# Substitutions in a nanobody against a DUF721 domain-containing protein

The target is a DUF721 domain-containing protein from a Betaproteobacteria bacterium.

Target sequence: MSLSLFEASLQNPQLARLQILARTSAQYLALVHPLIPPALRASTKAGPIAPVTRPAEAESGEQTEWCLIAANSASAGKLRQLLPTLLQHLQSAGHPVSTIRLTIEKAPPGRSGASF

Starting nanobody: QVQLQESGGGLVQPGGSLRLSCTASESDGTIYLMGWYRQISGKERELVARINLANGEPDYSDSVKGRFTITRDNTKNTVYLQMNSLKRGDTAVYYCNAFVQKGDSVRLIWGQGTQVTVSS

Every structure and every effect on binding here comes from a prediction model's view of the interface, and none is measured.

## CDR3 and neighbouring CDR1

The first variant carries Ser105Val in the binder's CDR3, where serine only grazes target Leu83, Thr99, Ile100 and Arg101. It outperforms the starting design in silico by a wide margin and becomes the current lead.

Valine rests against target Arg101, while binder Phe99 gains contact with target Gln91 and binder Leu108 with target Ser98. This stretch of CDR3 runs along a target strand, held by backbone hydrogen bonds. A beta-branched residue favors that extended shape, so valine may steady the pairing as well as cover the arginine's aliphatic stem.

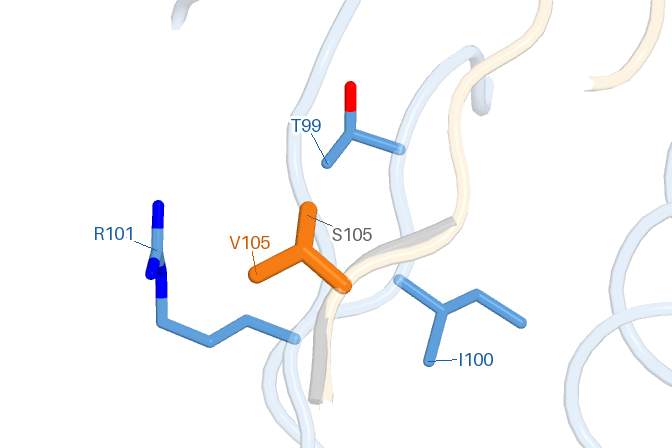
Ser105Val beside target Thr99, Ile100 and Arg101, with the old side chain in gray, the new one in orange and target residues in blue. The close-ups each come from a single predicted structure, whose polar contacts are dashed; the text follows the consensus of the predictions, so the two can differ.

Next comes Phe99Ile, replacing a CDR3 ring that lies against Leu87, Gln88 and Gln91 on a target helix. The variant ranks higher and takes over as the current lead. Isoleucine keeps target Leu87 and Gln88 but trades Gln91 for Pro84. Its branched shape probably suits the nonpolar patch formed by the proline and leucine better than a flat ring does.

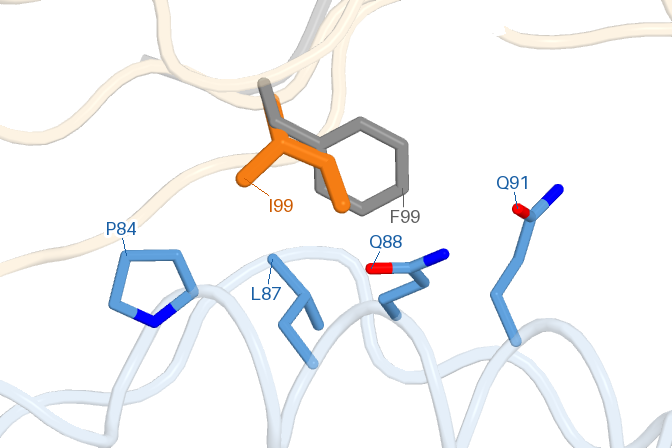
Phe99Ile with target Pro84, Leu87, Gln88 and Gln91.

In CDR1, Tyr32Ile changes a residue that leans on target Pro84. The ranking hardly moves, and tyrosine stays. Isoleucine touches the same proline, suggesting that either side chain supplies enough nonpolar surface.

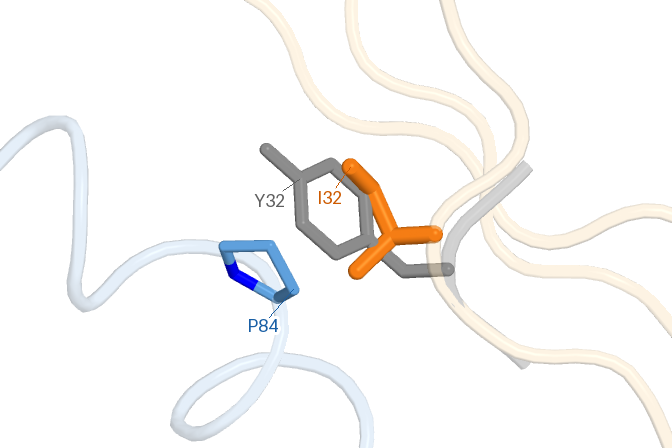
Tyr32Ile next to target Pro84.

Ile99Val shortens the CDR3 side chain that spans target Pro84, Leu87 and Gln88. This variant underperforms the current lead in silico and is dropped. Valine reaches only the proline, so the missing carbon appears to cost the contacts farther along the helix. Taken with the phenylalanine result, this suggests that both reach and shape matter here.

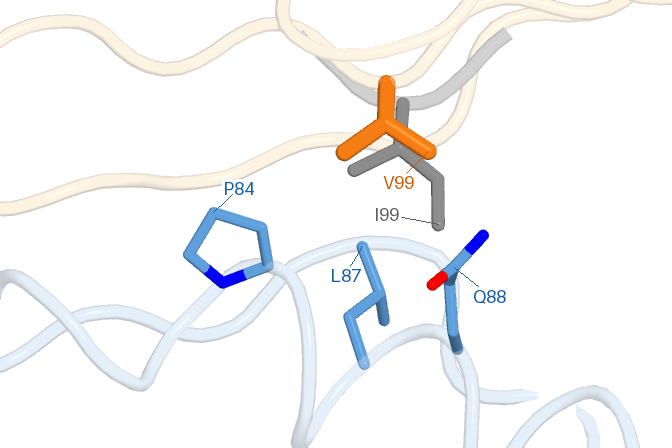
Ile99Val with target Pro84, Leu87 and Gln88.

Val105Tyr puts an aromatic ring where the binder's valine meets target Arg101. The two designs rank about level, so valine remains. Tyrosine contacts target Thr99 as well as Arg101, to no evident advantage. Covering the arginine, which both residues do and serine scarcely does, may matter more than beta branching itself.

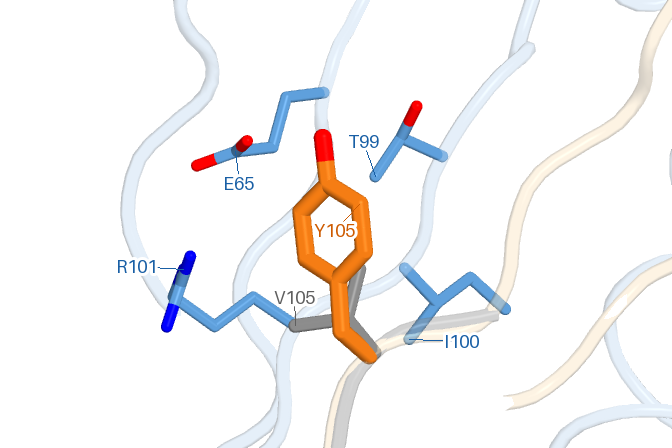
Val105Tyr among target Glu65, Thr99, Ile100 and Arg101.

Ile99Phe + Arg107Lys alters two CDR3 residues: the isoleucine against target Pro84, Leu87 and Gln88, and an arginine against target Thr99. The pair ranks lower, and neither is kept. Phenylalanine again exchanges target Pro84 for Gln91, while lysine preserves the Thr99 contact. The earlier comparison at position 99 makes phenylalanine the likely cause, though the lysine's own effect is unknown.

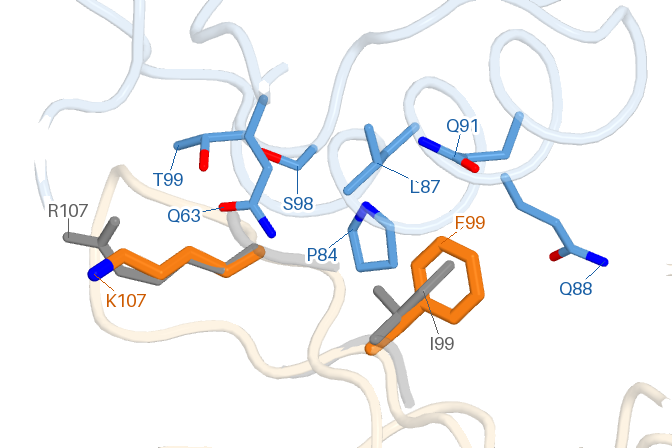
Ile99Phe + Arg107Lys with target Gln63, Pro84, Leu87, Gln88, Gln91, Ser98 and Thr99.

## Around CDR2 and the target helices

Met34Val + Ala54Arg changes one residue in CDR1 and one in CDR2, neither in consistent contact with the target. Together they outperform the current lead in silico, and both are carried forward.

Binder Arg54 now lies against target Leu35 and Thr85, whereas Val34 only brushes target Gln88. CDR2 also sits differently. The backbones of binder Ile51 and Leu53 hydrogen-bond to target Gln88, Leu53 meets target Pro84, and binder Arg50 gives up its contact with Gln88. The long arginine may bridge to helical surface that alanine cannot reach, or the smaller valine may let the loops settle. No variant separates these effects.

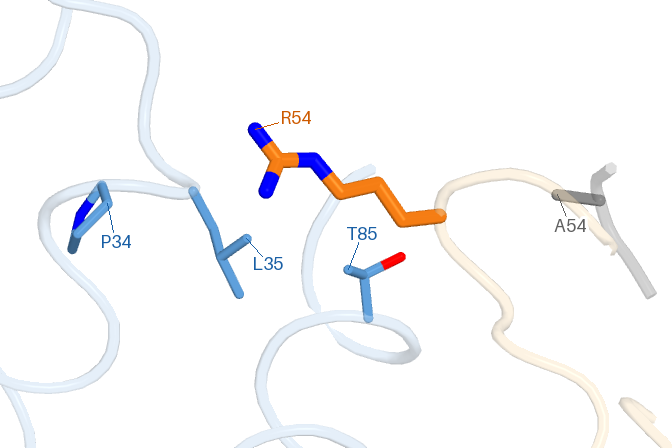
Ala54Arg near target Pro34, Leu35 and Thr85, with the old binder laid onto the new pose.

Leu53Ile moves the branch point of a CDR2 residue that touches target Pro84 and Gln88 and bonds to the latter through its backbone. The result is effectively a tie, leaving leucine in place. Isoleucine retains those interactions, as might be expected of a similar side chain. Binder Arg54 loses target Leu35, so that contact alone seems dispensable.

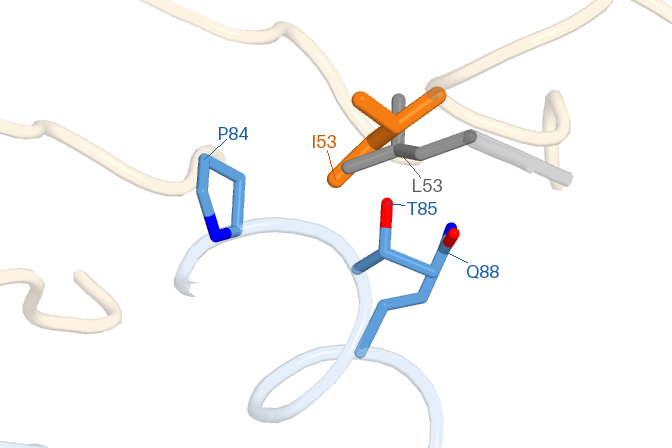
Leu53Ile beside target Pro84, Thr85 and Gln88.

With Asn52Leu, a polar CDR2 residue that skims target Gln88 becomes nonpolar. The variant ranks alongside the current lead and is not adopted. Leucine finds no stable partner on the target. The backbone bonds from binder Ile51 and Leu53 to target Gln88 disappear, as does the contact of Leu53 with target Pro84. Meanwhile binder Tyr32 hydrogen-bonds to target Thr85 and binder Leu33 meets Gln88, so CDR1 may compensate for what CDR2 loses.

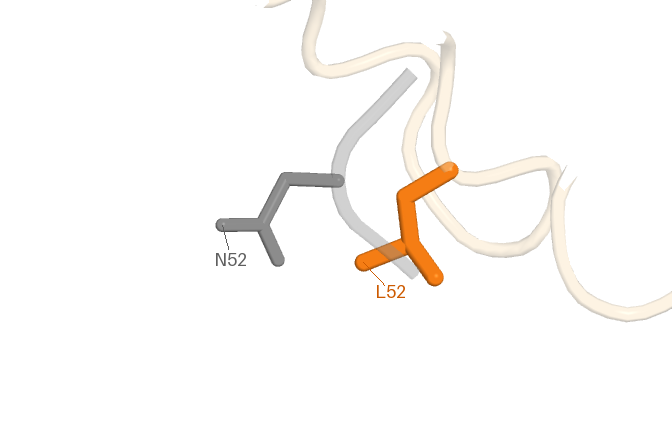
Asn52Leu with the old binder laid onto the new pose and no target residue close enough to draw.

Arg54Lys + Gly103Ser replaces the CDR2 arginine lying on target Leu35 and Thr85 and a CDR3 glycine at the fringe of target Arg80. The ranking is essentially unchanged, and the current lead stands. Lysine keeps Leu35 but not Thr85, and serine is as peripheral as glycine. Another long, positive side chain seems acceptable at binder position 54, at least in this pairing.

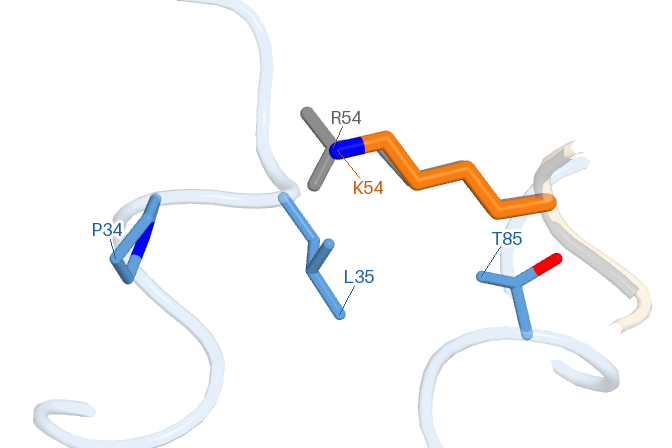
Arg54Lys with target Pro34, Leu35 and Thr85.

## Polar contacts in CDR3 and CDR2

Arg107His concerns a CDR3 arginine that touches target Thr99 and sits near the like charge of the target's own Arg54. It ranks neither higher nor lower to any real degree, so arginine is retained. Histidine stays against Thr99 and hydrogen-bonds to both target residues. Replacing a repulsion with hydrogen bonds looks favorable, and the contacts do not explain why no gain follows.

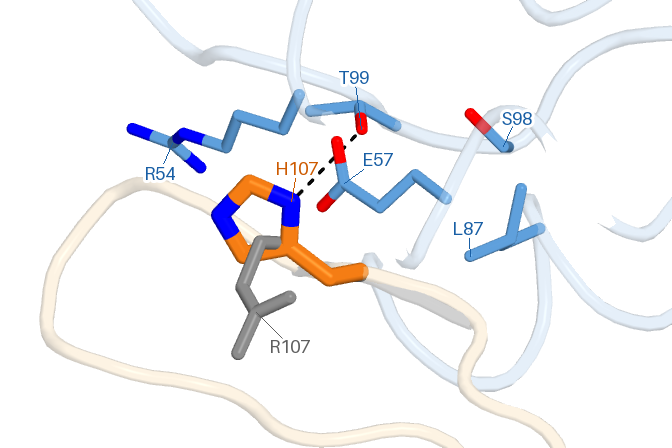
Arg107His among target Arg54, Glu57, Leu87, Ser98 and Thr99.

Back in CDR2, Leu53Gln brings an amide to the position resting on target Pro84 and Gln88. In silico it matches the current lead without displacing it. Glutamine keeps the existing interactions and adds contact and a backbone hydrogen bond with target Thr85, while binder Arg107 loses target Thr99. These changes may offset each other, or the new polar contact may simply replace one with water.

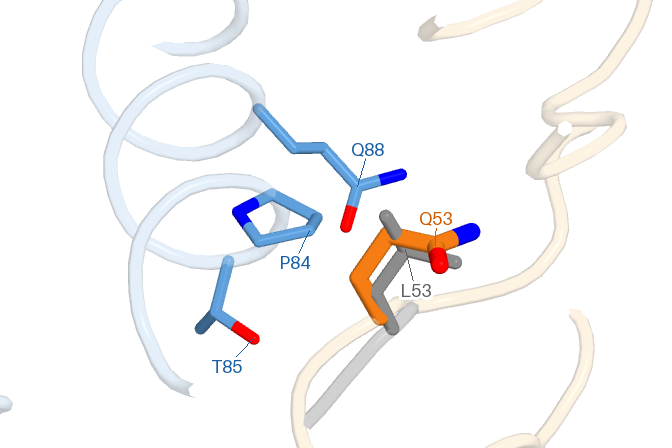
Leu53Gln beside target Pro84, Thr85 and Gln88.

Asn52Gly removes the CDR2 side chain at a position in glancing contact with target Gln88. No clear difference emerges, and asparagine stays. Glycine is similarly marginal to the interface. Since leucine is also tolerated, this side chain probably contributes little to predicted binding.

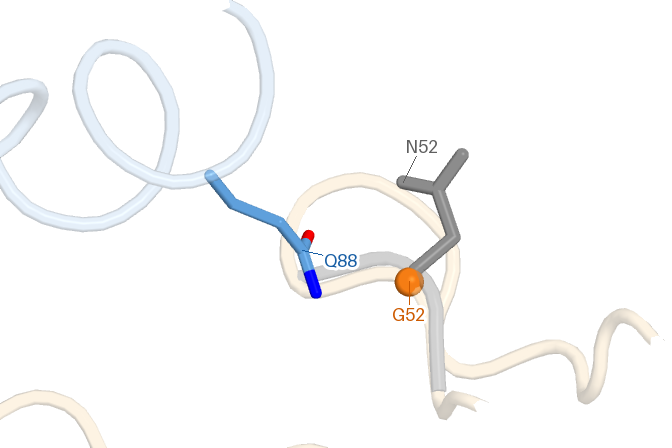
Asn52Gly next to target Gln88.

## The CDR3 strand and its surroundings

Leu108Trp enlarges a CDR3 residue that contacts target Gln91 and Ser98 and pairs with the Ser98 backbone. The variant holds level with the current lead, which keeps its leucine. Tryptophan preserves all of this and extends to target Leu87 and Gln88. The shared backbone bond and Gln91 contact may already provide most of what this position can offer.

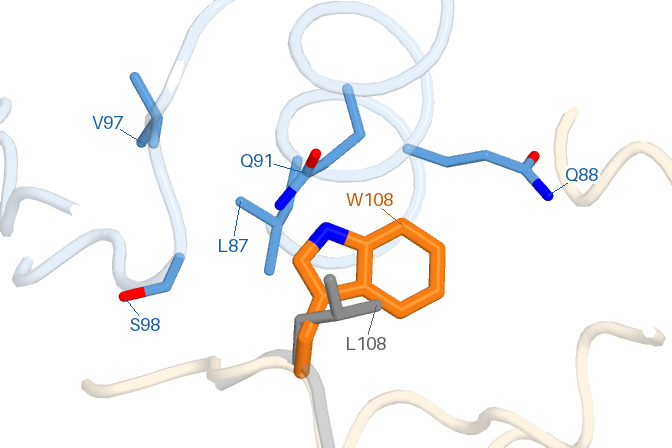
Leu108Trp with target Leu87, Gln88, Gln91, Val97 and Ser98.

Val106Tyr + Leu108His changes that same leucine along with a CDR3 valine that nestles among target Leu83, Pro84, Leu87 and Ile100 and pairs with the Ile100 backbone. The variant ranks far lower and is discarded. The model cannot place this binder reliably, so no new contacts can be read. Tyrosine may be too bulky for the hollow between helix and strand, although histidine could also contribute.

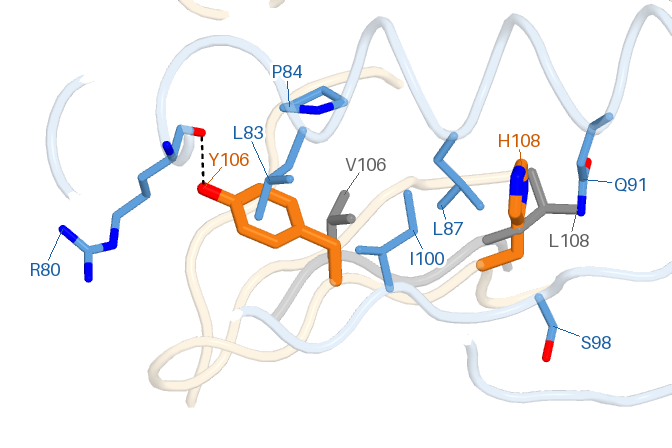
Val106Tyr + Leu108His with target Arg80, Leu83, Pro84, Leu87, Gln91, Ser98 and Ile100.

Val106Ala + Leu108Glu shrinks the valine in that hollow and puts an acid where leucine meets target Gln91 and Ser98. It underperforms heavily in silico, and the current lead is unchanged. Again the predicted placement is too uncertain to interpret. Alanine plausibly leaves the hollow underfilled, and glutamate may be costly to shield from water, but their shares cannot be separated.

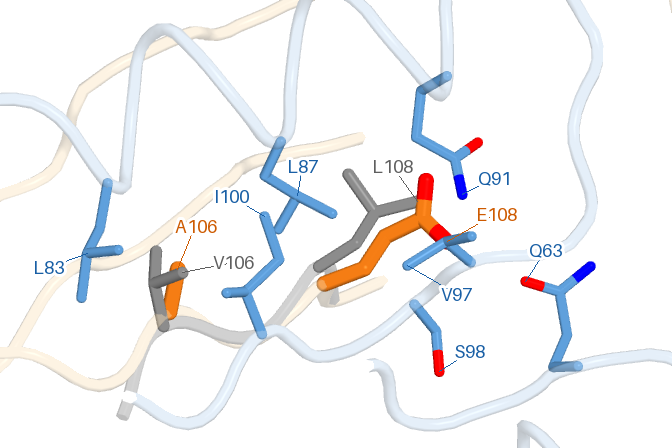
Val106Ala + Leu108Glu laid onto the earlier design's pose, with target Gln63, Leu83, Leu87, Gln91, Val97, Ser98 and Ile100.

Tyr32Ile returns, now in a binder carrying Val34 and Arg54, where the tyrosine still leans on target Pro84. Once more the ranking is about even, and the substitution is left out. Isoleucine holds the proline contact, binder Leu33 gains target Pro84 and Gln88, and binder Tyr37 hydrogen-bonds to target Gln91. Binder Ile51 and Leu53 lose their backbone bonds to Gln88, and Leu53 leaves Pro84. As with Asn52Leu, the model seems to find a comparable alternative way to hold this helix.

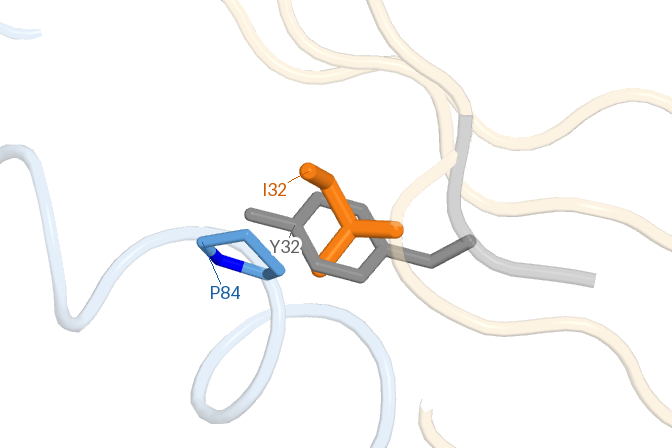
Tyr32Ile beside target Pro84.

Ile51Thr + Leu108Arg alters a CDR2 residue whose backbone bonds to target Gln88 and the CDR3 leucine against target Gln91 and Ser98. The variant performs much like the current lead in silico, and neither substitution is taken up. Both positions keep their backbone hydrogen bonds. Binder Arg108 still touches Gln91 and forms a salt bridge with target Glu62, while binder Trp110 meets target Glu59. Surface salt bridges often yield little because water competes for the charges, which may apply here.

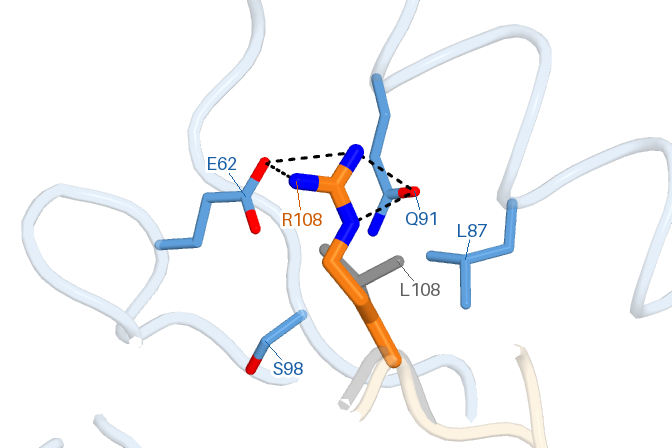
Leu108Arg with target Glu62, Leu87, Gln91 and Ser98.

## The whole interface

The best design overall carries Met34Val + Ala54Arg + Phe99Ile + Ser105Val. It ranks far higher than the starting nanobody, and its interface is predicted with confidence.

Final sequence: QVQLQESGGGLVQPGGSLRLSCTASESDGTIYLVGWYRQISGKERELVARINLRNGEPDYSDSVKGRFTITRDNTKNTVYLQMNSLKRGDTAVYYCNAIVQKGDVVRLIWGQGTQVTVSS

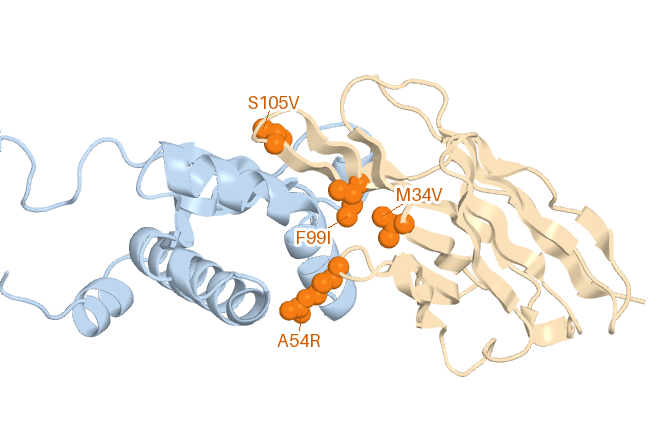
The final complex, with the target in pale blue, the binder in pale orange and the side chains that differ from the start as orange spheres.

The predictions favor a binder whose CDR3 lies along the target strand, with the backbones of binder Asp104, Val106 and Leu108 bonded to target Leu102, Ile100 and Ser98, respectively. At one end, target Arg80 forms a salt bridge with binder Asp104 and a backbone hydrogen bond with binder Gln101, though no variant tests either residue.

The clearest preferences are for nonpolar side chains of the right size. Binder position 99 does best with isoleucine, which spans target Pro84, Leu87 and Gln88. Position 105 favors a residue that covers target Arg101, with valine and tyrosine serving about equally. Valine is the safest choice at 106, between the target helix and strand. Its importance is inferred, since it only ever changes together with position 108, which accepts tryptophan or arginine in other variants.

Near the target helices, the predictions favor binder Val34 together with a long, positive residue at 54. Binder positions 32, 52, 53 and 107 tolerate the alternatives tried, and extra contacts there bring no computed gain. The choices to avoid are serine at 105, phenylalanine or valine at 99, and above all a much larger or smaller residue at 106 combined with a polar one at 108.